The target is a type II toxin-antitoxin system HicB family antitoxin from Phycisphaerae.

Target sequence: MRQRYHTIIRPEANGWFVGWVEEVPGTITSGKSLSECRDKLRRSLSLMIETYRDEARAGLTAGCIQESVEIDVDDANTHVVEPAHA

Starting minibinder: GGRLSKFELDFLEAVVRIIRRYSSDPELLRLADELERMIREDAPAEEFKKIMERAIEALKKVIASGKSKNPSHLKELAAEVEDMLEYLRSR

Modelled complex:
């Protein structure tokens, strides 16, 4: 299944575009057109998600319990601690 | 400008992270350590441009060697560093 992420792309005064993904720190790219920036941002997002996943999984041993959790993120409490770990 | 913005520094932190995750090359690892120090010390933008050039060359050498565990990840990283360097030079 596809995952939803939210991107922001800002036109720069020099004609470049800079883009980032709200949910994934370090997913930042630049391009000379909106389309180019958009494409590069998708590739950067894939790389960063894999990097954070691989980092988080580096400590896995046979005894680890792996689970999925769902949370409600539309709460007004958006000013709390940024996610530092995947 | 004379200094990198927070976004530009955040990009470079990701570069360090990716190098450390996917490469065991000693030159790349030394570059990642140097880059991390420069981020902490808020080095001038010109110094970052120089180390980014060195990182691109080191990444390309590792990719060409065929010895890397994740050549596609390092290839994507090299492309990202090239693009950001071009952007930094344009402003």
């Amino acid at each position: 299944m596809r995952q939803r992420y939210h991107t922001i792309i800002r036109p720069e005064a020099n004609g470049w575009f800079v883009g980032w993904v709200e949910e994934v720190p370090g997913t930042i790219t630049s391009g000379k057109s909106l389309s180019e920036c958009r494409d590069k941002l998708r590739r950067s997002l894939s790389l960063m998600i894999e990097t954070y996943r691989d980092e988080a999984r580096a400590g896995l041993t046979a005894g680890c319990i792996q689970e999925s959790v769902e949370i409600d993120v539309d709460d007004a409490n958006t000013h709390v601690v940024e996610p530092a770990h995947a | 400008g004379g200094r990198l913005s927070k976004f530009e520094l955040d990009f470079l932190e990701a570069v360090v992270r990716i190098i450390r995750r996917y490469s065991s090359d000693p030159e790349l690892l030394r570059l990642a350590d140097e880059l991390e120090r420069m981020i902490r010390e808020d080095a001038p933008a010109e110094e970052f441009k120089k180390i980014m050039e060195r990182a691109i060359e080191a990444l390309k050498k590792v990719i060409a060697s065929g010895k890397s565990k994740n050549p596609s990840h390092l290839k994507e990283l090299a492309a990202e560093v090239e693009d950001m360097l071009e952007y930094l030079r344009s402003r």

All structures and outcomes here were predicted computationally, and none has been tested experimentally.

The first trial was F11M/Y87N. The binder's Phe11, in helix 1, lay against the target's Ile28, while Tyr87, in helix 4, covered target Trp16, Val18 and Ser30 and hydrogen-bonded to Glu12. The variant ranked far worse than the starting design, which remained the baseline. Met11 still reached Ile28 and Asn87 kept the hydrogen bond, but Val18 and Ser30 were left uncovered. A small amide probably could not replace the ring's surface, though either mutation may have contributed.

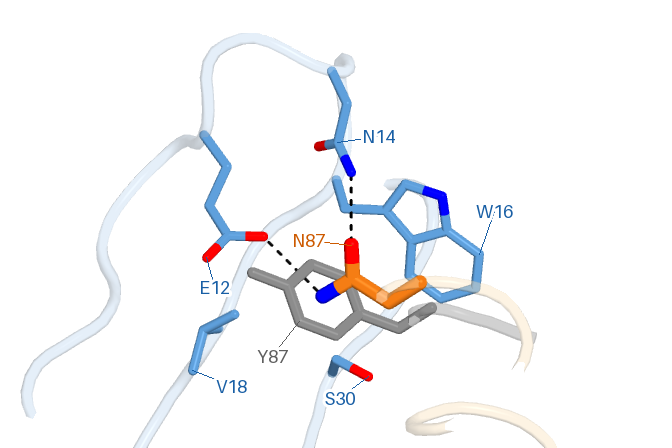
Y87N beside target Glu12, Trp16, Val18 and Ser30, with the old side chain gray, the new one orange and target residues blue. These views use one predicted model apiece and draw its polar contacts as dashes; the discussion ignores those that don't recur across predictions.

Trial 2, R17N/I18T, changed neighbors in helix 1. Arg17 had lain along the target's Thr51 and Tyr52 and paired with Glu55, and Ile18 had rested on target Leu47, Met48 and Thr51. The pair underperformed badly in silico, and the binder could not be placed reliably. Removing a charge and a hydrophobic contact together plausibly weakened this helix's hold.

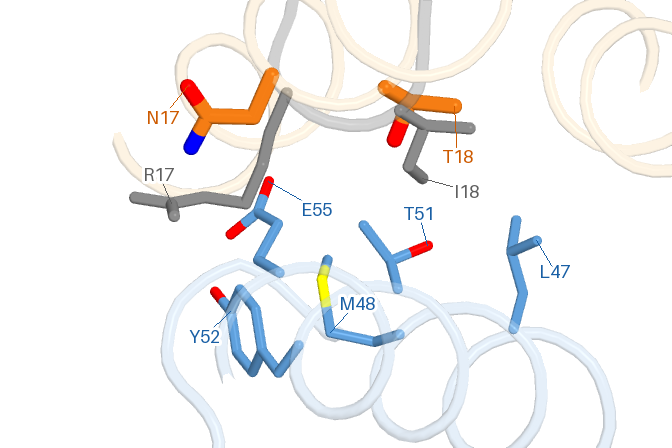
R17N and I18T with target Leu47, Met48, Thr51, Tyr52 and Glu55.

In trial 3, F7W/I18F enlarged both Phe7, which touched the target's Trp20, and Ile18 on the Leu47/Met48 patch. The result was far inferior by the score, with no dependable binding mode. Crowding is a possible cause, but there were no trustworthy contacts to confirm it.

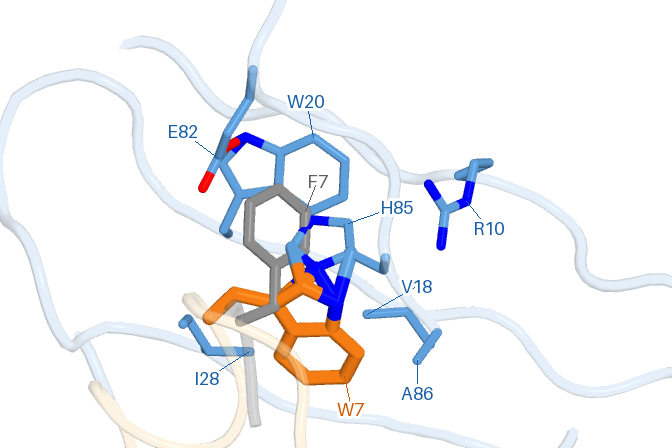
F7W near target Arg10, Val18, Trp20 and Ile28.

R17T/Y87E, trial 4, replaced the arginine paired with target Glu55 and the tyrosine bonded to target Glu12. It ranked much worse. Thr17 touched Glu55 without a salt bridge, and Glu87 left Trp16 and brought its negative charge close to Glu12. Both changes looked electrostatically unfavorable.

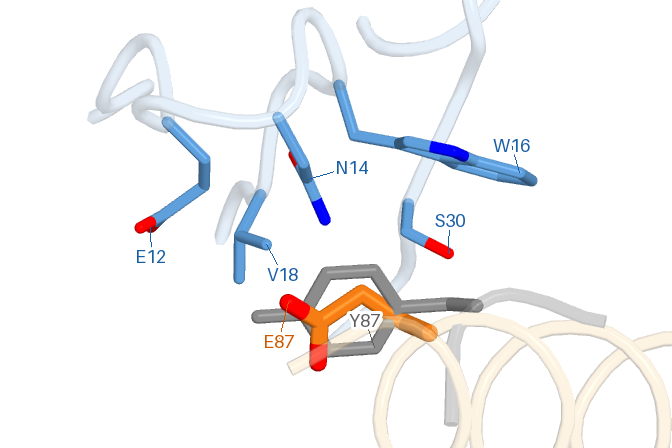
Y87E among target Glu12, Trp16, Val18 and Ser30.

Trial 5 combined F11V, at the contact with target Ile28, with L77D, at a helix 4 leucine that only grazed target Leu47. It underperformed by a wide margin, and its placement was uncertain. Valine may have been too short, or aspartate may have disturbed the binder's own packing.

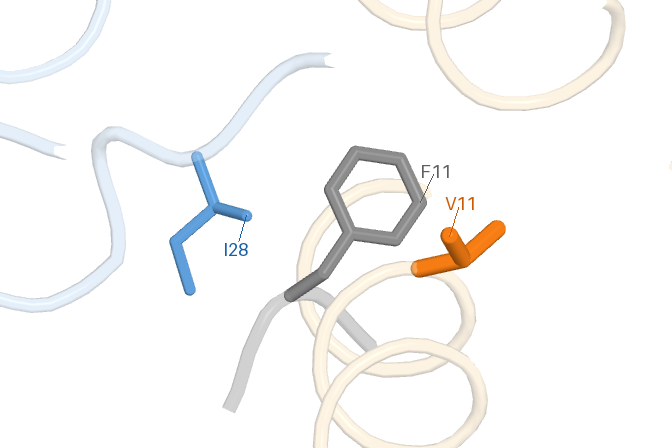
F11V near target Ile28, with the variant overlaid on the earlier design's pose.

Next came F7I/E80H in trial 6. Phe7 had contacted target Trp20, and Glu80, in helix 4, had hydrogen-bonded to target Ser44. This design outperformed the baseline in silico and replaced it. Ile7 reached both Trp20 and Ile28, His80 stayed against Ser44 without the hydrogen bond, and the binder's Met84 picked up target Thr29. A branched aliphatic side chain may have fitted the target's strands better, although neither mutation was tested alone.

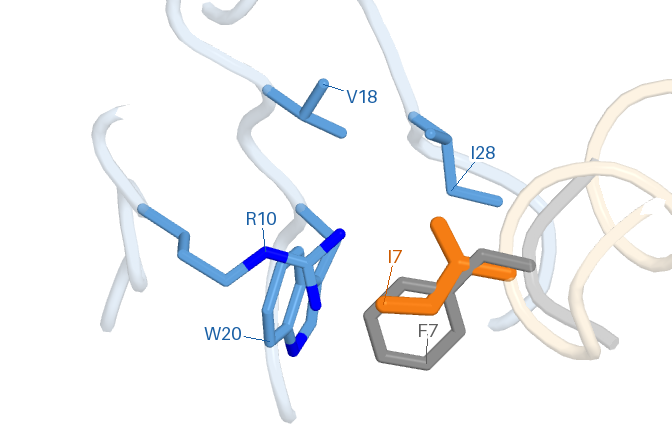
F7I with target Arg10, Val18, Trp20 and Ile28.

Trial 7, I7D/E86W, altered that isoleucine on target Trp20 and Ile28, along with Glu86, which touched target Trp16 and paired with Lys32. It proved far inferior by the score. Asp7 scarcely reached Ile28, and Trp86 kept Trp16 but lost the salt bridge. A carboxylate likely suited the hydrophobic patch poorly, and the missing ion pair may have added to the cost.

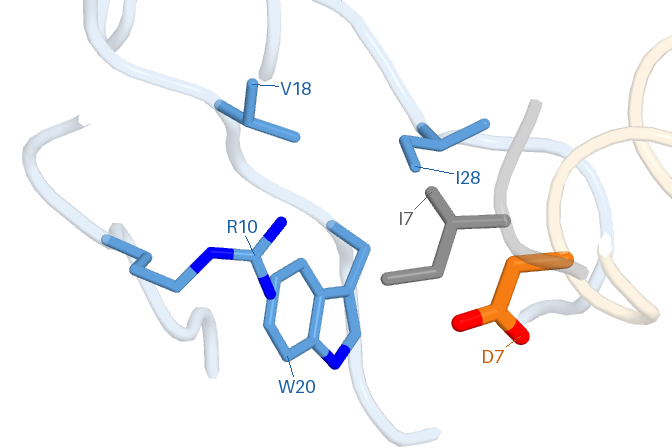
I7D with target Arg10, Val18, Trp20 and Ile28.

For trial 8, E76N/Y87A shortened Glu76, the helix 4 partner of target Arg43, and removed the Tyr87 ring from target Trp16 and Val18. The ranking was much worse. Asn76 exchanged the salt bridge for a hydrogen bond to the Arg43 backbone, while Ala87 merely brushed Ser30. Lost coverage of the strands again seemed a likely cause.

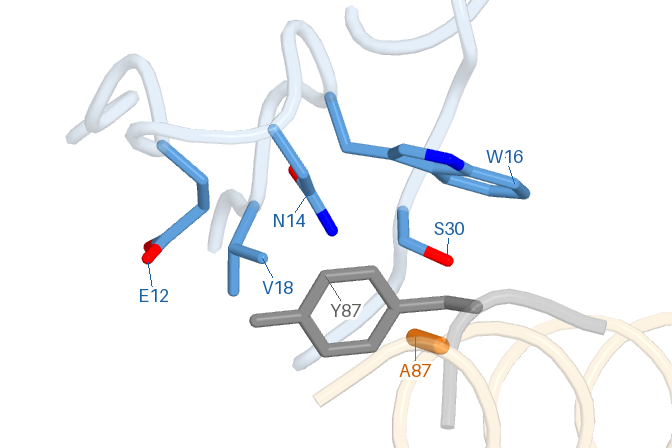
Y87A facing target Glu12, Trp16, Val18 and Ser30.

Y22K/Y87L exchanged two tyrosines in trial 9. Tyr22, in helix 1, had hydrogen-bonded to target Asp54 and the Glu50 backbone, while Tyr87 spanned target Glu12, Trp16, Val18 and Ser30. The variant underperformed heavily, even though Lys22 formed salt bridges with Glu50 and Asp54. Leu87 retained only Trp16, so the new ion pairs apparently could not make up for the lost ring contacts.

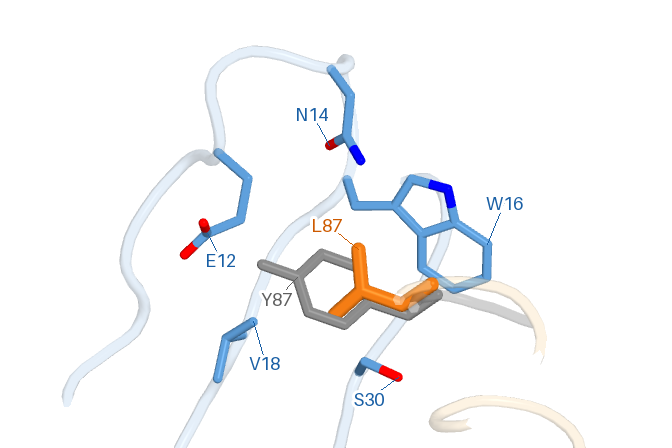
Y87L alongside target Glu12, Trp16, Val18 and Ser30.

Trial 10, I7V/R91K, trimmed the isoleucine on target Trp20 and Ile28 and swapped the terminal arginine that skimmed target Asn14. It ranked about level with the baseline and was not kept. Val7 held both contacts and Lys91 remained peripheral, suggesting that either branched side chain could serve at position 7.

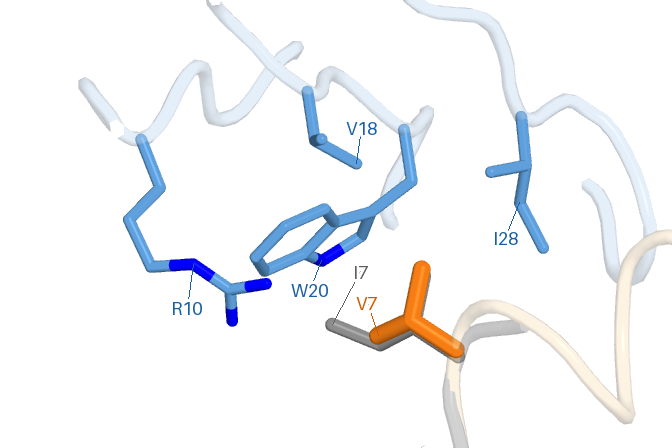
I7V with target Arg10, Val18, Trp20 and Ile28.

Trial 11 was R21V/E57A. Arg21, in helix 1, had stretched across target Thr51, Asp54 and Glu55, whereas Glu57, in helix 3, had no consistent target contact. The variant was superior by the score and became the baseline. Val21 kept Thr51 and Glu55, and Ala57 stayed clear of the target. The arginine had made no salt bridge, so a compact side chain may have supplied the useful packing with less flexibility, though an indirect effect of Ala57 remained possible.

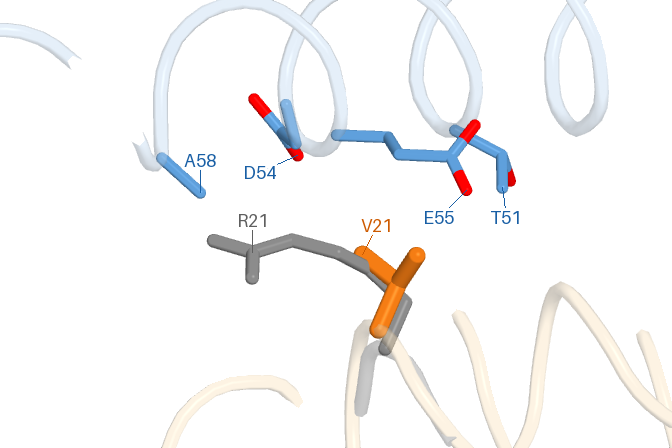
R21V against target Thr51, Asp54, Glu55 and Ala58.

In trial 12, I18M/S90F changed Ile18, on target Leu47, Met48 and Thr51, and Ser90, which hydrogen-bonded to target Asn14 and Trp16 from helix 4. This ranked far worse. Met18 kept all three neighbors, while Phe90 touched Trp16 but made neither hydrogen bond. Those bonds may have mattered, as may the shape of isoleucine.

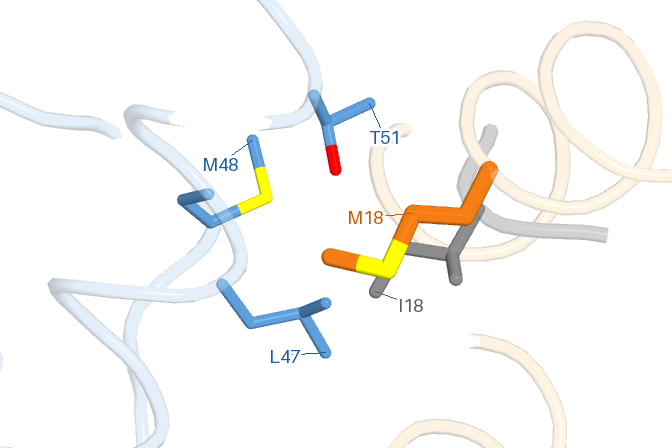
I18M on target Leu47, Met48 and Thr51.

H80E/Y87M, trial 13, restored glutamate where histidine met target Ser44 and replaced the ring over target Trp16 and Val18. The score was essentially unchanged, and the baseline stood. Glu80 now bonded to Thr29 and paired with Lys40. Met87 touched both Trp16 and Val18, which Asn, Glu, Ala and Leu had not managed. That reach may explain the tolerance, unless Glu80 offset a loss.

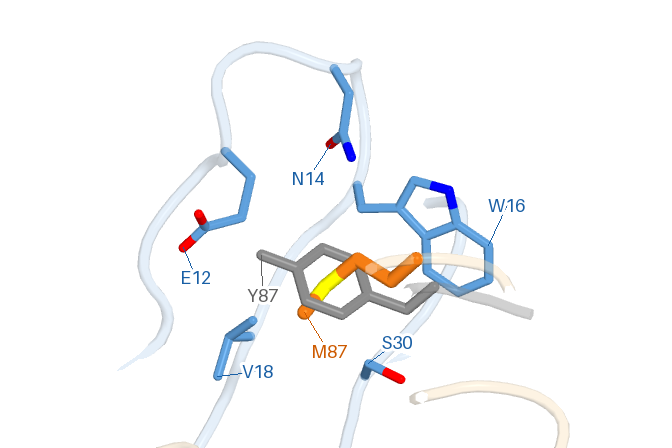
Y87M with target Glu12, Trp16, Val18 and Ser30.

Trial 14 brought A14G/I18L to helix 1, where Ala14 nestled against target Gly26 and Met48 and Ile18 sat on the adjoining Leu47/Met48 patch. It underperformed the baseline. Leu18 preserved the contacts, but Gly14 hardly reached its partners, and the binder's Glu76 lost its salt bridge to target Arg43. Glycine probably loosened the fit and may have destabilized the helix.

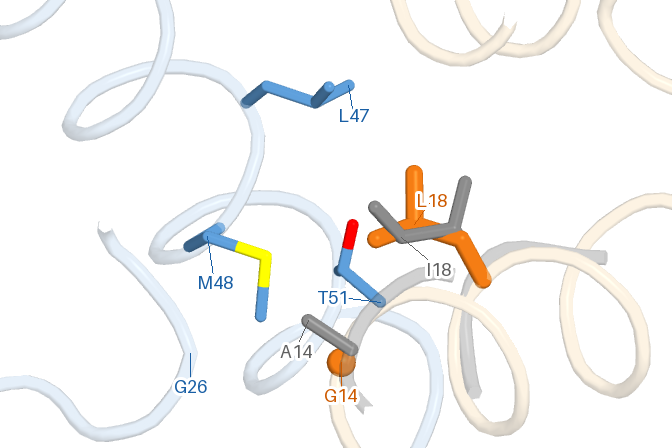
A14G and I18L with target Gly26, Leu47, Met48 and Thr51.

With D83V/Y87F, trial 15 removed the helix 4 carboxylate paired with target Lys40 and the hydroxyl bonded to target Glu12. The design tied approximately with the baseline and was not adopted. Val83 packed against Trp16 and Lys40, and Phe87 retained all the tyrosine's packing. The ring thus seemed more important than its hydroxyl, and new packing may have compensated for the salt bridge.

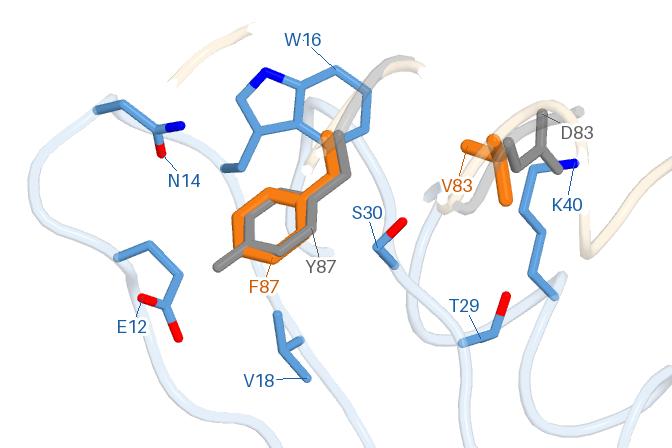
D83V and Y87F with target Glu12, Trp16, Val18, Ser30 and Lys40.

Trial 16, K6H/V21H, changed Lys6, which had no lasting target contact, and Val21, on target Thr51 and Glu55. It was greatly inferior by the score. His6 remained unengaged, His21 traded Thr51 for Asp54, and the binder's Tyr22 lost its hydrogen bonds to the target backbone. The larger ring may have dislodged its neighbor.

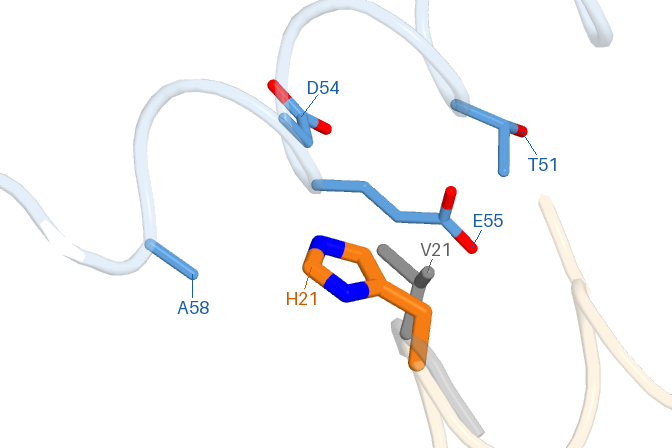
V21H beside target Thr51, Asp54, Glu55 and Ala58.

In trial 17, V21I/D83E added one carbon each to Val21, on target Thr51 and Glu55, and Asp83, paired with target Lys40. The variant ranked worse. Ile21 lost Thr51, while Glu83 kept the salt bridge and gained Trp16 but approached the like-charged Glu36. Either the poorer packing or the repulsion could have been responsible.

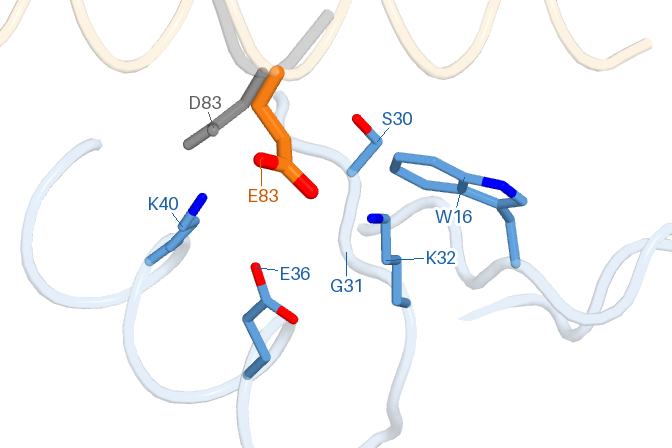
D83E near target Trp16, Ser30, Lys32, Glu36 and Lys40.

The best design was therefore that of trial 11, carrying F7I/R21V/E57A/E80H. It ranked far better than the start, with a confidently predicted interface.

Final sequence: GGRLSKIELDFLEAVVRIIRVYSSDPELLRLADELERMIREDAPAEEFKKIMERAIAALKKVIASGKSKNPSHLKELAAHVEDMLEYLRSR

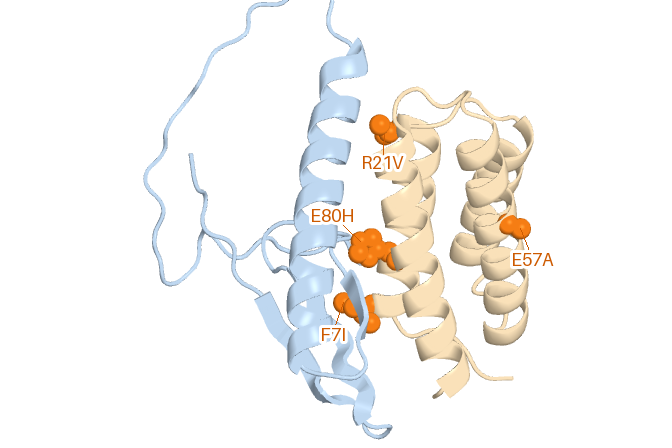
The final complex, with the target pale blue, the binder pale orange and side chains that differ from the start as orange spheres.

The predictions favored a closely fitted, largely hydrophobic face on binder helix 1: Ile or Val at position 7 for target Trp20 and Ile28, Phe11 on Ile28, Ala14 against Gly26 and Met48, Ile18 on Leu47 and Met48, and a compact Val21 on Thr51. Beside these, Arg17 paired with target Glu55 and Tyr22 bonded to target Asp54 and the nearby backbone.

On helix 4, they favored a position 87 side chain spanning target Trp16 and Val18, with Phe or Met tolerated in place of Tyr. The best design also kept Ser90's hydrogen bonds and the salt bridges from Glu76 and Glu86 to target Arg43 and Lys32, while positions 80 and 83 appeared more permissive. Because mutations came in pairs, individual preferences remain inferences, but the predictions argued against charge at position 7, glycine at 14, replacing Ile18, bulk at 90, short side chains at 87, and acids close to target Glu12 or Glu36.